The target is a UBL3-like ubiquitin domain-containing protein from Trebouxiophyceae, possibly a single domain of it: MGANEVAVRFRHTCGVDSGPYPFPLAASISSLKEKLLAEWPAEGPLAGERPASVAEIKLICSGKFLENNVVLGSLKHVLGEPGSDVVVTMHVVLRPPLPAKAPAAPKAKEPESKSCCCIS

The starting design is an 89-residue minibinder: SMEEAKRTAEEMLRELKPYLSKEVFDEVQAMAIIILYMAELGGDAEKYRRNARNMVRRYLELIRSSVSSSEVYRRMREYFERLIRLLFQ

Backbone model:
């Protein structure tokens, strides 16, 4: 990893990790979300949960939601050592799409408690 | 309530911080924040309760070997179960 780059690992709520991917320190959080979406796996436990846009992606680092305009280089001093040879872990939370209608659409009768490899 | 849940999360983090490495503490903090976020979104409370329980189970298993005290691990699990009850009851 170059001196002006940081490796970022994305940890999903189902326990699966994406990356790590290298990013320049000048990269914004919005560019991290774009990379995560562009590299979203076509197979496996995450494939069915691909968000429609970066607006549905929230990233958490060191106990804080990261705003899109934040630059990775500004996080070095908050996290201590993320800017060296260390892989930075960011947690991924997917926001549900904005409700265009009432969320009580289904007349489902069957239980959906059967878990899979991700959040179920 | 949300205020009670936030206080519970803050208490948990303060109590457990001395017993956890920075890496493990960051994981525990992220879990608490995600659960609070899910509760604030609203919607299907039963689905979110189930998803929160599953996430907590997976993350706690991930960090189990990194927590040196079984008592600390048990208290951590009890805190998360309390958070879920407060938020999705």
């Amino acid at each position: 990893m170059g001196a002006n780059e940081v490796a970022v690992r994305f940890r999903h709520t189902c326990g699966v990790d994406s990356g790590p991917y290298p990013f320049p320190l000048a990269a914004s959080i919005s560019s991290l979300k774009e990379k995560l979406l562009a590299e979203w796996p076509a197979e496996g436990p995450l494939a069915g949960e691909r968000p429609a846009s970066v607006a549905e992606i929230k990233l958490i680092c060191s106990g804080k939601f990261l705003e899109n305009n934040v630059v990775l280089g500004s996080l070095k001093h908050v996290l201590g050592e993320p800017g060296s040879d260390v892989v930075v872990t960011m947690h991924v939370v997917l926001r549900p799409p904005l409700p265009a209608k009432a969320p009580a659409a289904p007349k489902a009768k069957e239980p959906e408690s059967k878990s899979c490899c991700c959040i179920s | 309530s949300m205020e009670e849940a936030k206080r519970t999360a803050e208490e948990m983090l303060r109590e457990l911080k001395p017993y956890l490495s920075k890496e493990v503490f960051d994981e525990v903090q992220a879990m608490a924040i995600i659960i609070l976020y899910m509760a604030e979104l609203g919607g299907d409370a039963e689905k979110y309760r189930r998803n929160a329980r599953n996430m907590v189970r997976r993350y706690l298993e991930l960090i189990r070997s990194s927590v040196s005290s079984s008592e600390v691990y048990r208290r951590m699990r009890e805190y998360f179960e309390r958070l879920i009850r407060l938020l999705f009851q």

The site consists of target strands bearing R11, I60, H91 and V93, together with loops that include T13, C14, G63 and F65. From helix 2 of the binder, I33, I34 and Y37 cover the nonpolar part, while E27 pairs with target R11 and hydrogen-bonds to H91. Helix 3 contributes M55, R58, Y59 and L62 around target R11 to C14. All structures and binding outcomes here are computer predictions, not measurements. Each mutant is made from the working design, the best binder so far.

Judged against the working design, D26E is predicted to confer no change in binding. On helix 2, D26 only grazes target S62. The longer glutamate reaches it and forms a hydrogen bond, but binder R58 loses contact with target C14. The aspartate stays.

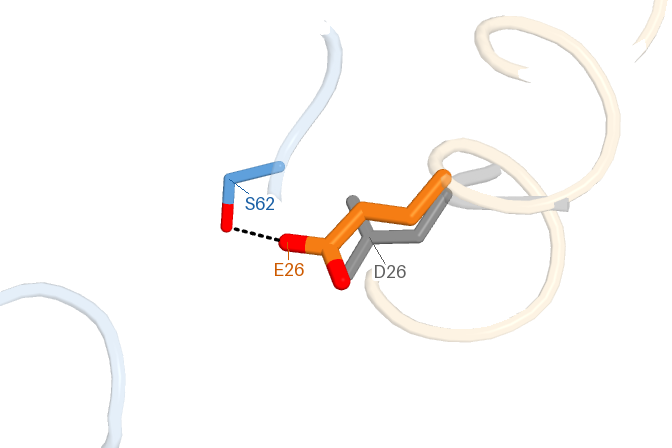
D26E beside target S62, with the old side chain in gray, the new one in orange and target residues in blue. These views use one predicted model apiece and draw its polar contacts as dashes; the text goes by what most predictions agree on, which may be fewer bonds.

With K22T+A30M on the binder, predicted binding is sharply down, and no reliable complex is modelled. Both positions are on helix 2, where K22 is marginal to the site but A30 lies against target H91. Methionine may be too large for that space, though the changes are not tested separately.

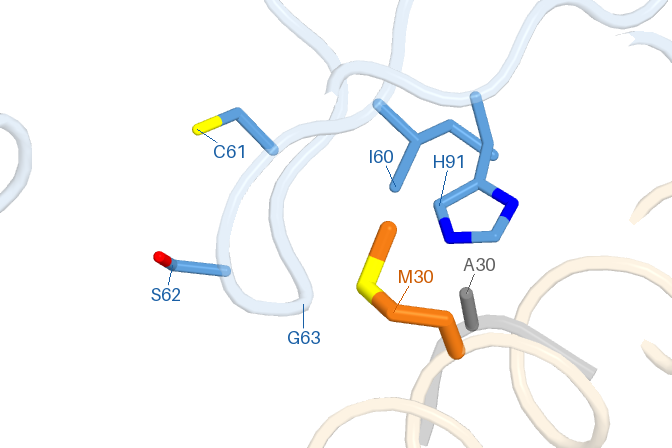
A30M with target I60, S62, G63 and H91.

If the binder acquires Y37V+L62H, the complex is expected to be far less stable. Again no convincing arrangement emerges. Y37 normally covers target F65, V93 and R95, a span that valine probably cannot match, while L62 on helix 3 rests on target R11. Either replacement could contribute.

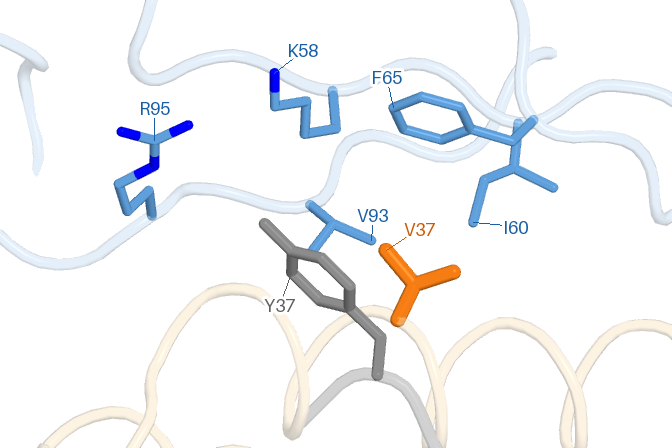
Y37V with target K58, F65, V93 and R95.

Against the working design, R50T+M55H confers diminished predicted binding. In helix 3, position 50 has no lasting target contact either way. H55 keeps methionine's contact with target T13 and hydrogen-bonds to its backbone, but the binder shifts, and its Y59 loses both target R11 and the H12 backbone. The new bond may not repay that disturbance.

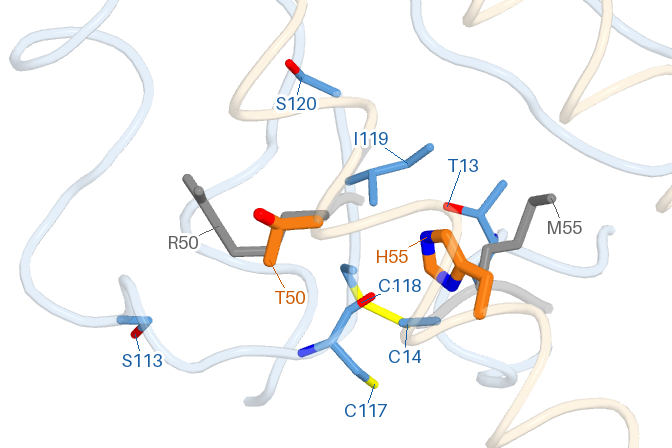
M55H and R50T with target T13, C14 and the C-terminal tail.

With E27D, predicted binding is essentially flat. Although shorter, aspartate preserves the salt bridge to target R11 and the hydrogen bond to H91, suggesting that either acid serves. The working design keeps E27.

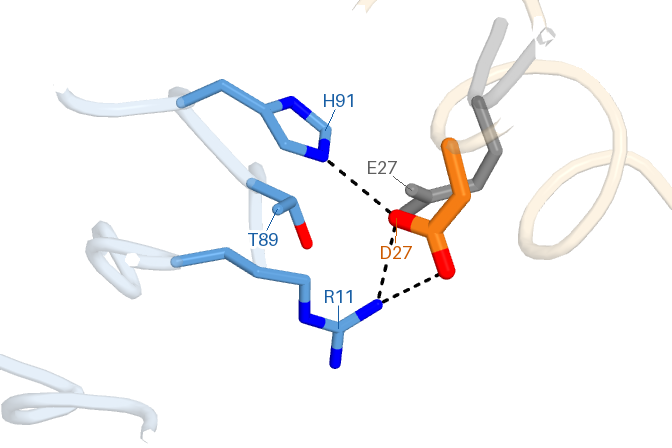
E27D with target R11, T89 and H91.

Given E27K+R50E, the complex is predicted to be much less stable, and the binder finds no well-defined placement. R50 makes no sustained target contact, so the likelier cause is K27, which offers target R11 a positive charge in place of a negative one.

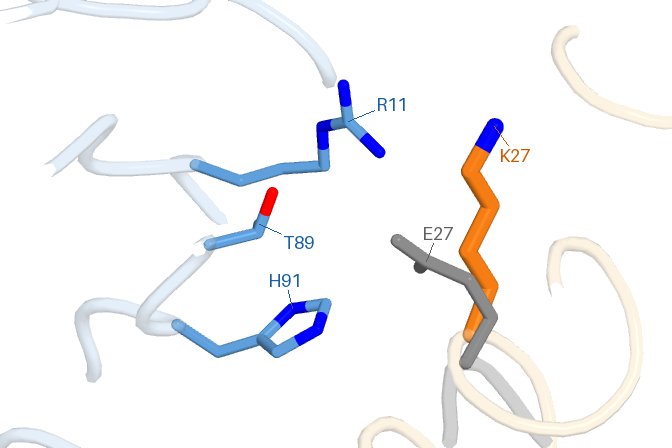
E27K with target R11, T89 and H91.

Relative to the working design, N51D is predicted to confer improved binding. N51, on helix 3, merely brushes I119 in the target's tail, and D51 has no persistent partner, so the contacts leave the gain unexplained. N51D joins the working design.

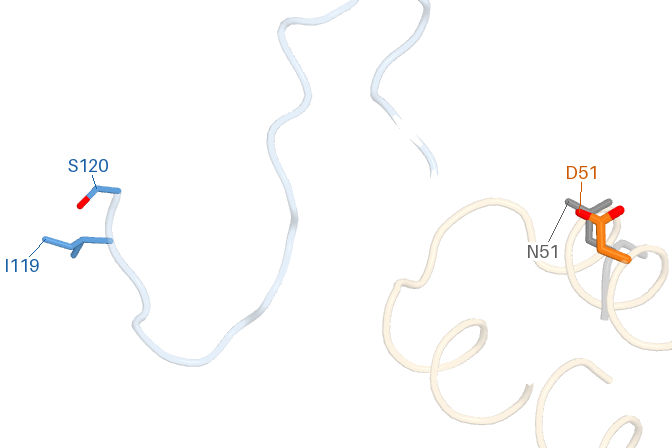
N51D with target I119 and S120.

With Y37I+Y48F, computed binding falls steeply. Isoleucine keeps target F65 but loses V93, and a new hydrogen bond from binder D26 to target S62 does not rescue the mutant. Position 48, on helix 3, skims target P96 with either ring. As with valine earlier, a smaller residue at 37 appears to leave the nonpolar patch poorly covered.

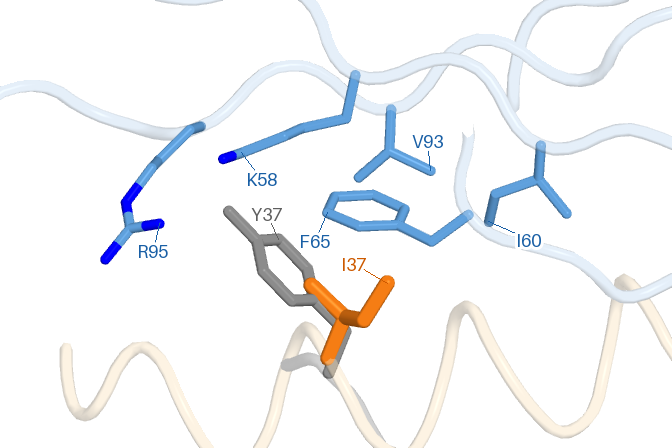
Y37I with target I60, F65, V93 and R95.

Should the binder acquire E27K+I33P, the complex is expected to be far less stable. No dependable structure is obtained. Besides repeating the charge reversal opposite target R11, this mutant replaces the isoleucine lying on target I60, G63 and F65 with proline, which tends to break helices. Either could suffice.

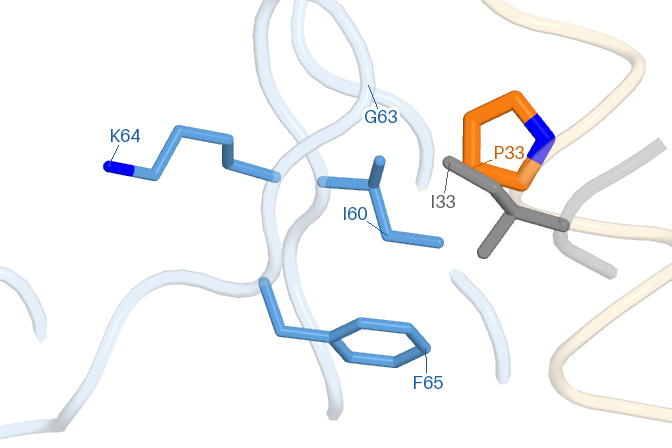
I33P with target I60, G63, K64 and F65.

Judged against the working design, which now carries D51, D26E again leaves predicted binding about the same. Glutamate once more hydrogen-bonds to target S62, a peripheral interaction that seems to be worth little. It is not kept.

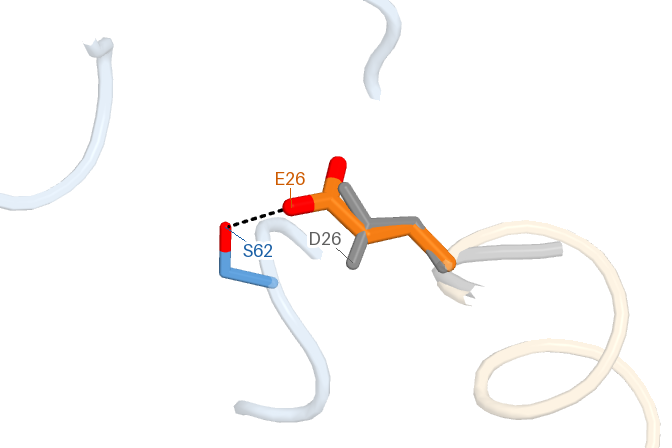
D26E with target S62.

With I34W+Y48L, predicted binding is far down. Tryptophan retains target T13 and V93 but loses I60, while L48 gives up the faint touch on P96. Binder Y37 gains target K58, but binder E27 and L62 lose their respective contacts with target H91 and R11. The bulky ring plausibly disturbs the fit in the middle of the interface.

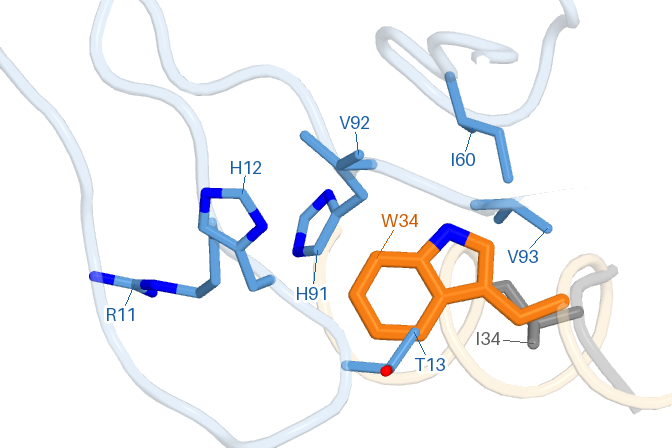
I34W with target T13, I60, H91 and V93.

If the binder acquires I33M+Y59R, the complex is predicted to be more stable. Flexible methionine keeps target I60, G63 and F65 and extends to K64. R59 preserves tyrosine's contact with target R11 and its bond to the H12 backbone, trades T13 for G15, and hydrogen-bonds to H91. These gains apparently outweigh the loss of binder E27's bond to H91 and of packing by binder I34 on target I60 and binder L62 on target R11. Both changes are carried forward, their separate effects unknown.

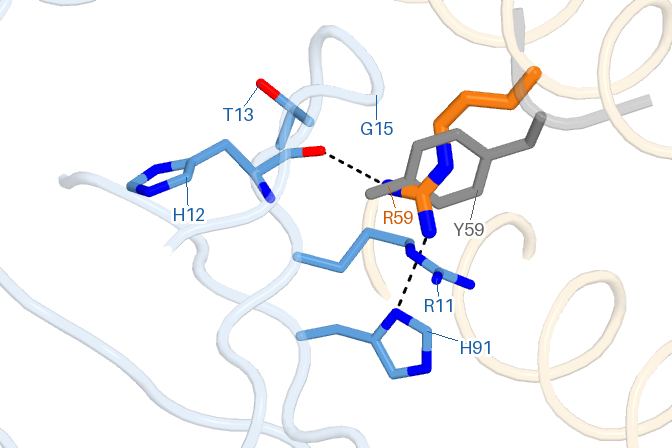
Y59R with target R11, H12, G15 and H91.

Compared with this working design, M38E confers weaker predicted binding. Neither residue at this helix 2 position holds a target contact, yet the binder shifts. The charge may disturb the binder's own packing, but the contacts give no explanation.

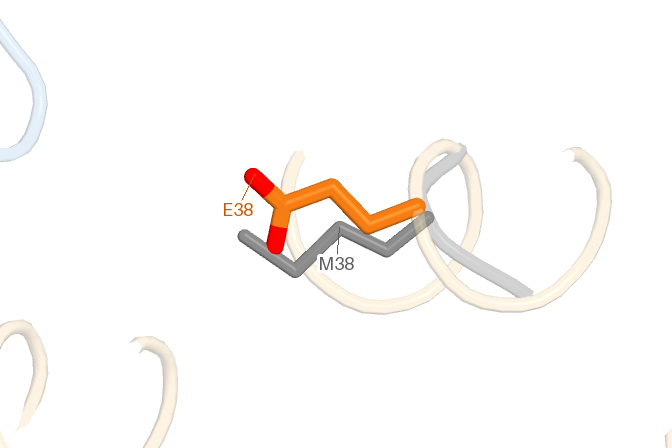
M38E, with no target residue close enough to be drawn.

With Y48R+M55L, computed binding is down. R48 loses tyrosine's slight touch on target P96, and leucine meets target T13 as methionine does. These small differences do not show which change is responsible.

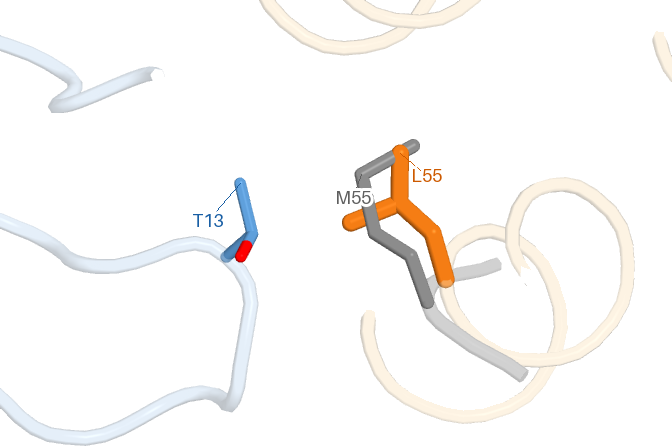
M55L with target T13.

Assuming the binder acquires E27Y+L62Y, the complex is expected to be much less stable. Y27 lies against target R11 and H91 but cannot form the salt bridge, and Y62 loses leucine's glancing contact with target G15. The missing negative charge is the more probable cause.

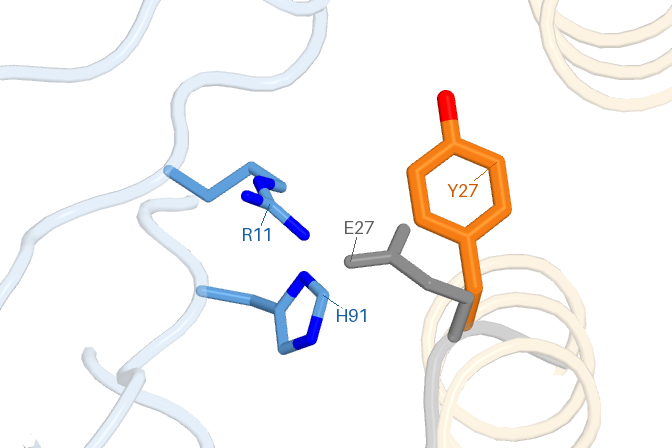
E27Y with target R11 and H91.

Judged against the working design, E27D+Y48K is predicted to confer improved binding. D27 keeps the salt bridge to target R11 and restores the bond to H91, while K48 has no regular partner. Binder I34 regains target I60, and binder L62 settles on target G15. Meanwhile, binder R59 loses its hydrogen bonds and sits near the like charge of target R11. Since E27D alone was neutral earlier, the gain may depend on K48 or on the changes adopted since. Both changes enter the working design.

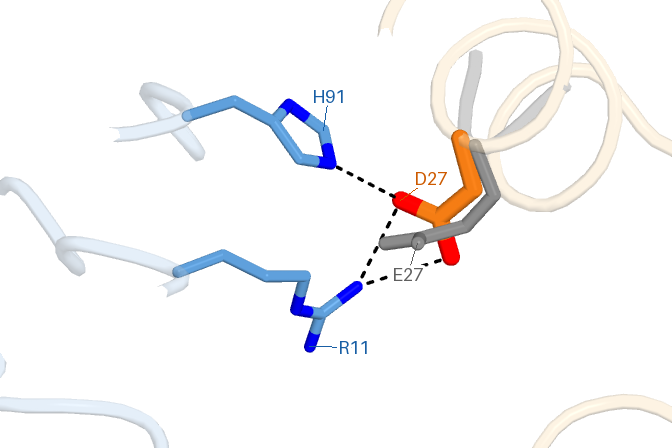
E27D with target R11 and H91.

With D26E+D27Y, predicted binding drops sharply. E26 only skirts target S62 and H91, while Y27 touches R11 but forfeits the salt bridge and the H91 bond. Binder R59 moves off target R11 and recovers its hydrogen bonds, and binder R58 leaves target C14. Because D26E was neutral in earlier designs, losing the acid at 27 is the likely cause.

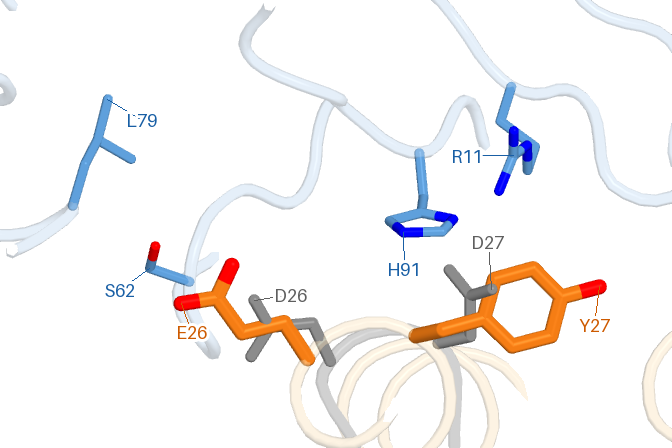
D27Y and D26E with target R11, S62 and H91.

Given E23P, the complex is predicted to be less stable. In the working design, E23 on helix 2 forms a salt bridge with target R9. Proline makes no lasting contact, and that lost pairing probably explains the decline. E23 stays.

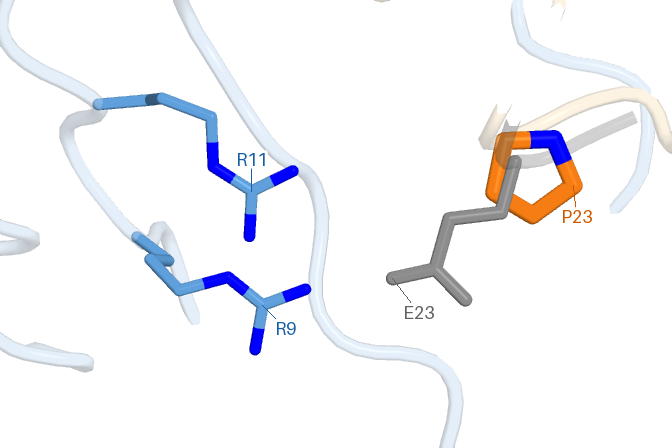
E23P with target R9 and R11.

The best design overall carries E27D+I33M+Y48K+N51D+Y59R. Its interface is modelled with confidence, and its predicted binding is far better than that of the starting design: SMEEAKRTAEEMLRELKPYLSKEVFDDVQAMAMIILYMAELGGDAEKKRRDARNMVRRRLELIRSSVSSSEVYRRMREYFERLIRLLFQ

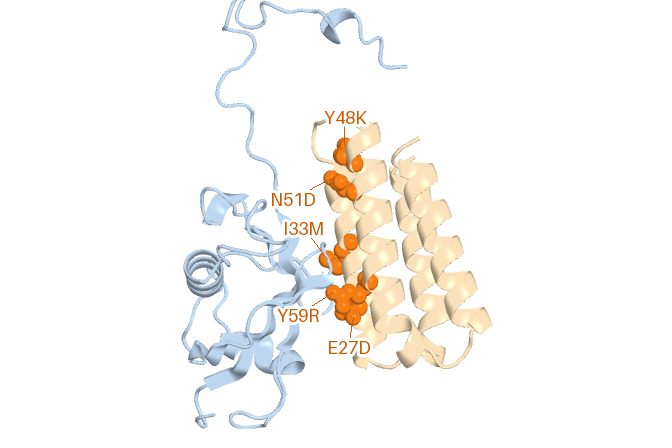
The final complex, with the target in pale blue, the binder in pale orange and side chains that differ from the start as orange spheres.

For this target, the predictions favor a helix that combines acidic and nonpolar side chains. Binder position 27 needs aspartate or glutamate to engage target R11 and H91, and glutamate at 23 pairs with target R9. Further along, they favor a small residue at 30, methionine or isoleucine at 33, isoleucine at 34 and tyrosine at 37, together covering target I60, F65, H91 and V93. On helix 3, M55, R58, R59 and L62 line the stretch from target R11 to G15. D51 is favored and K48 accompanies a gain, though neither has a lasting target contact.

The predictions argue against lysine or tyrosine at binder position 27, proline at 23 and glutamate at 38. Bulk at 30 or 34, proline at 33, smaller residues at 37 and replacement of M55 also look unfavorable, although these were tested only alongside other changes. An extra hydrogen bond at the rim, as from position 26, brings no predicted benefit by itself.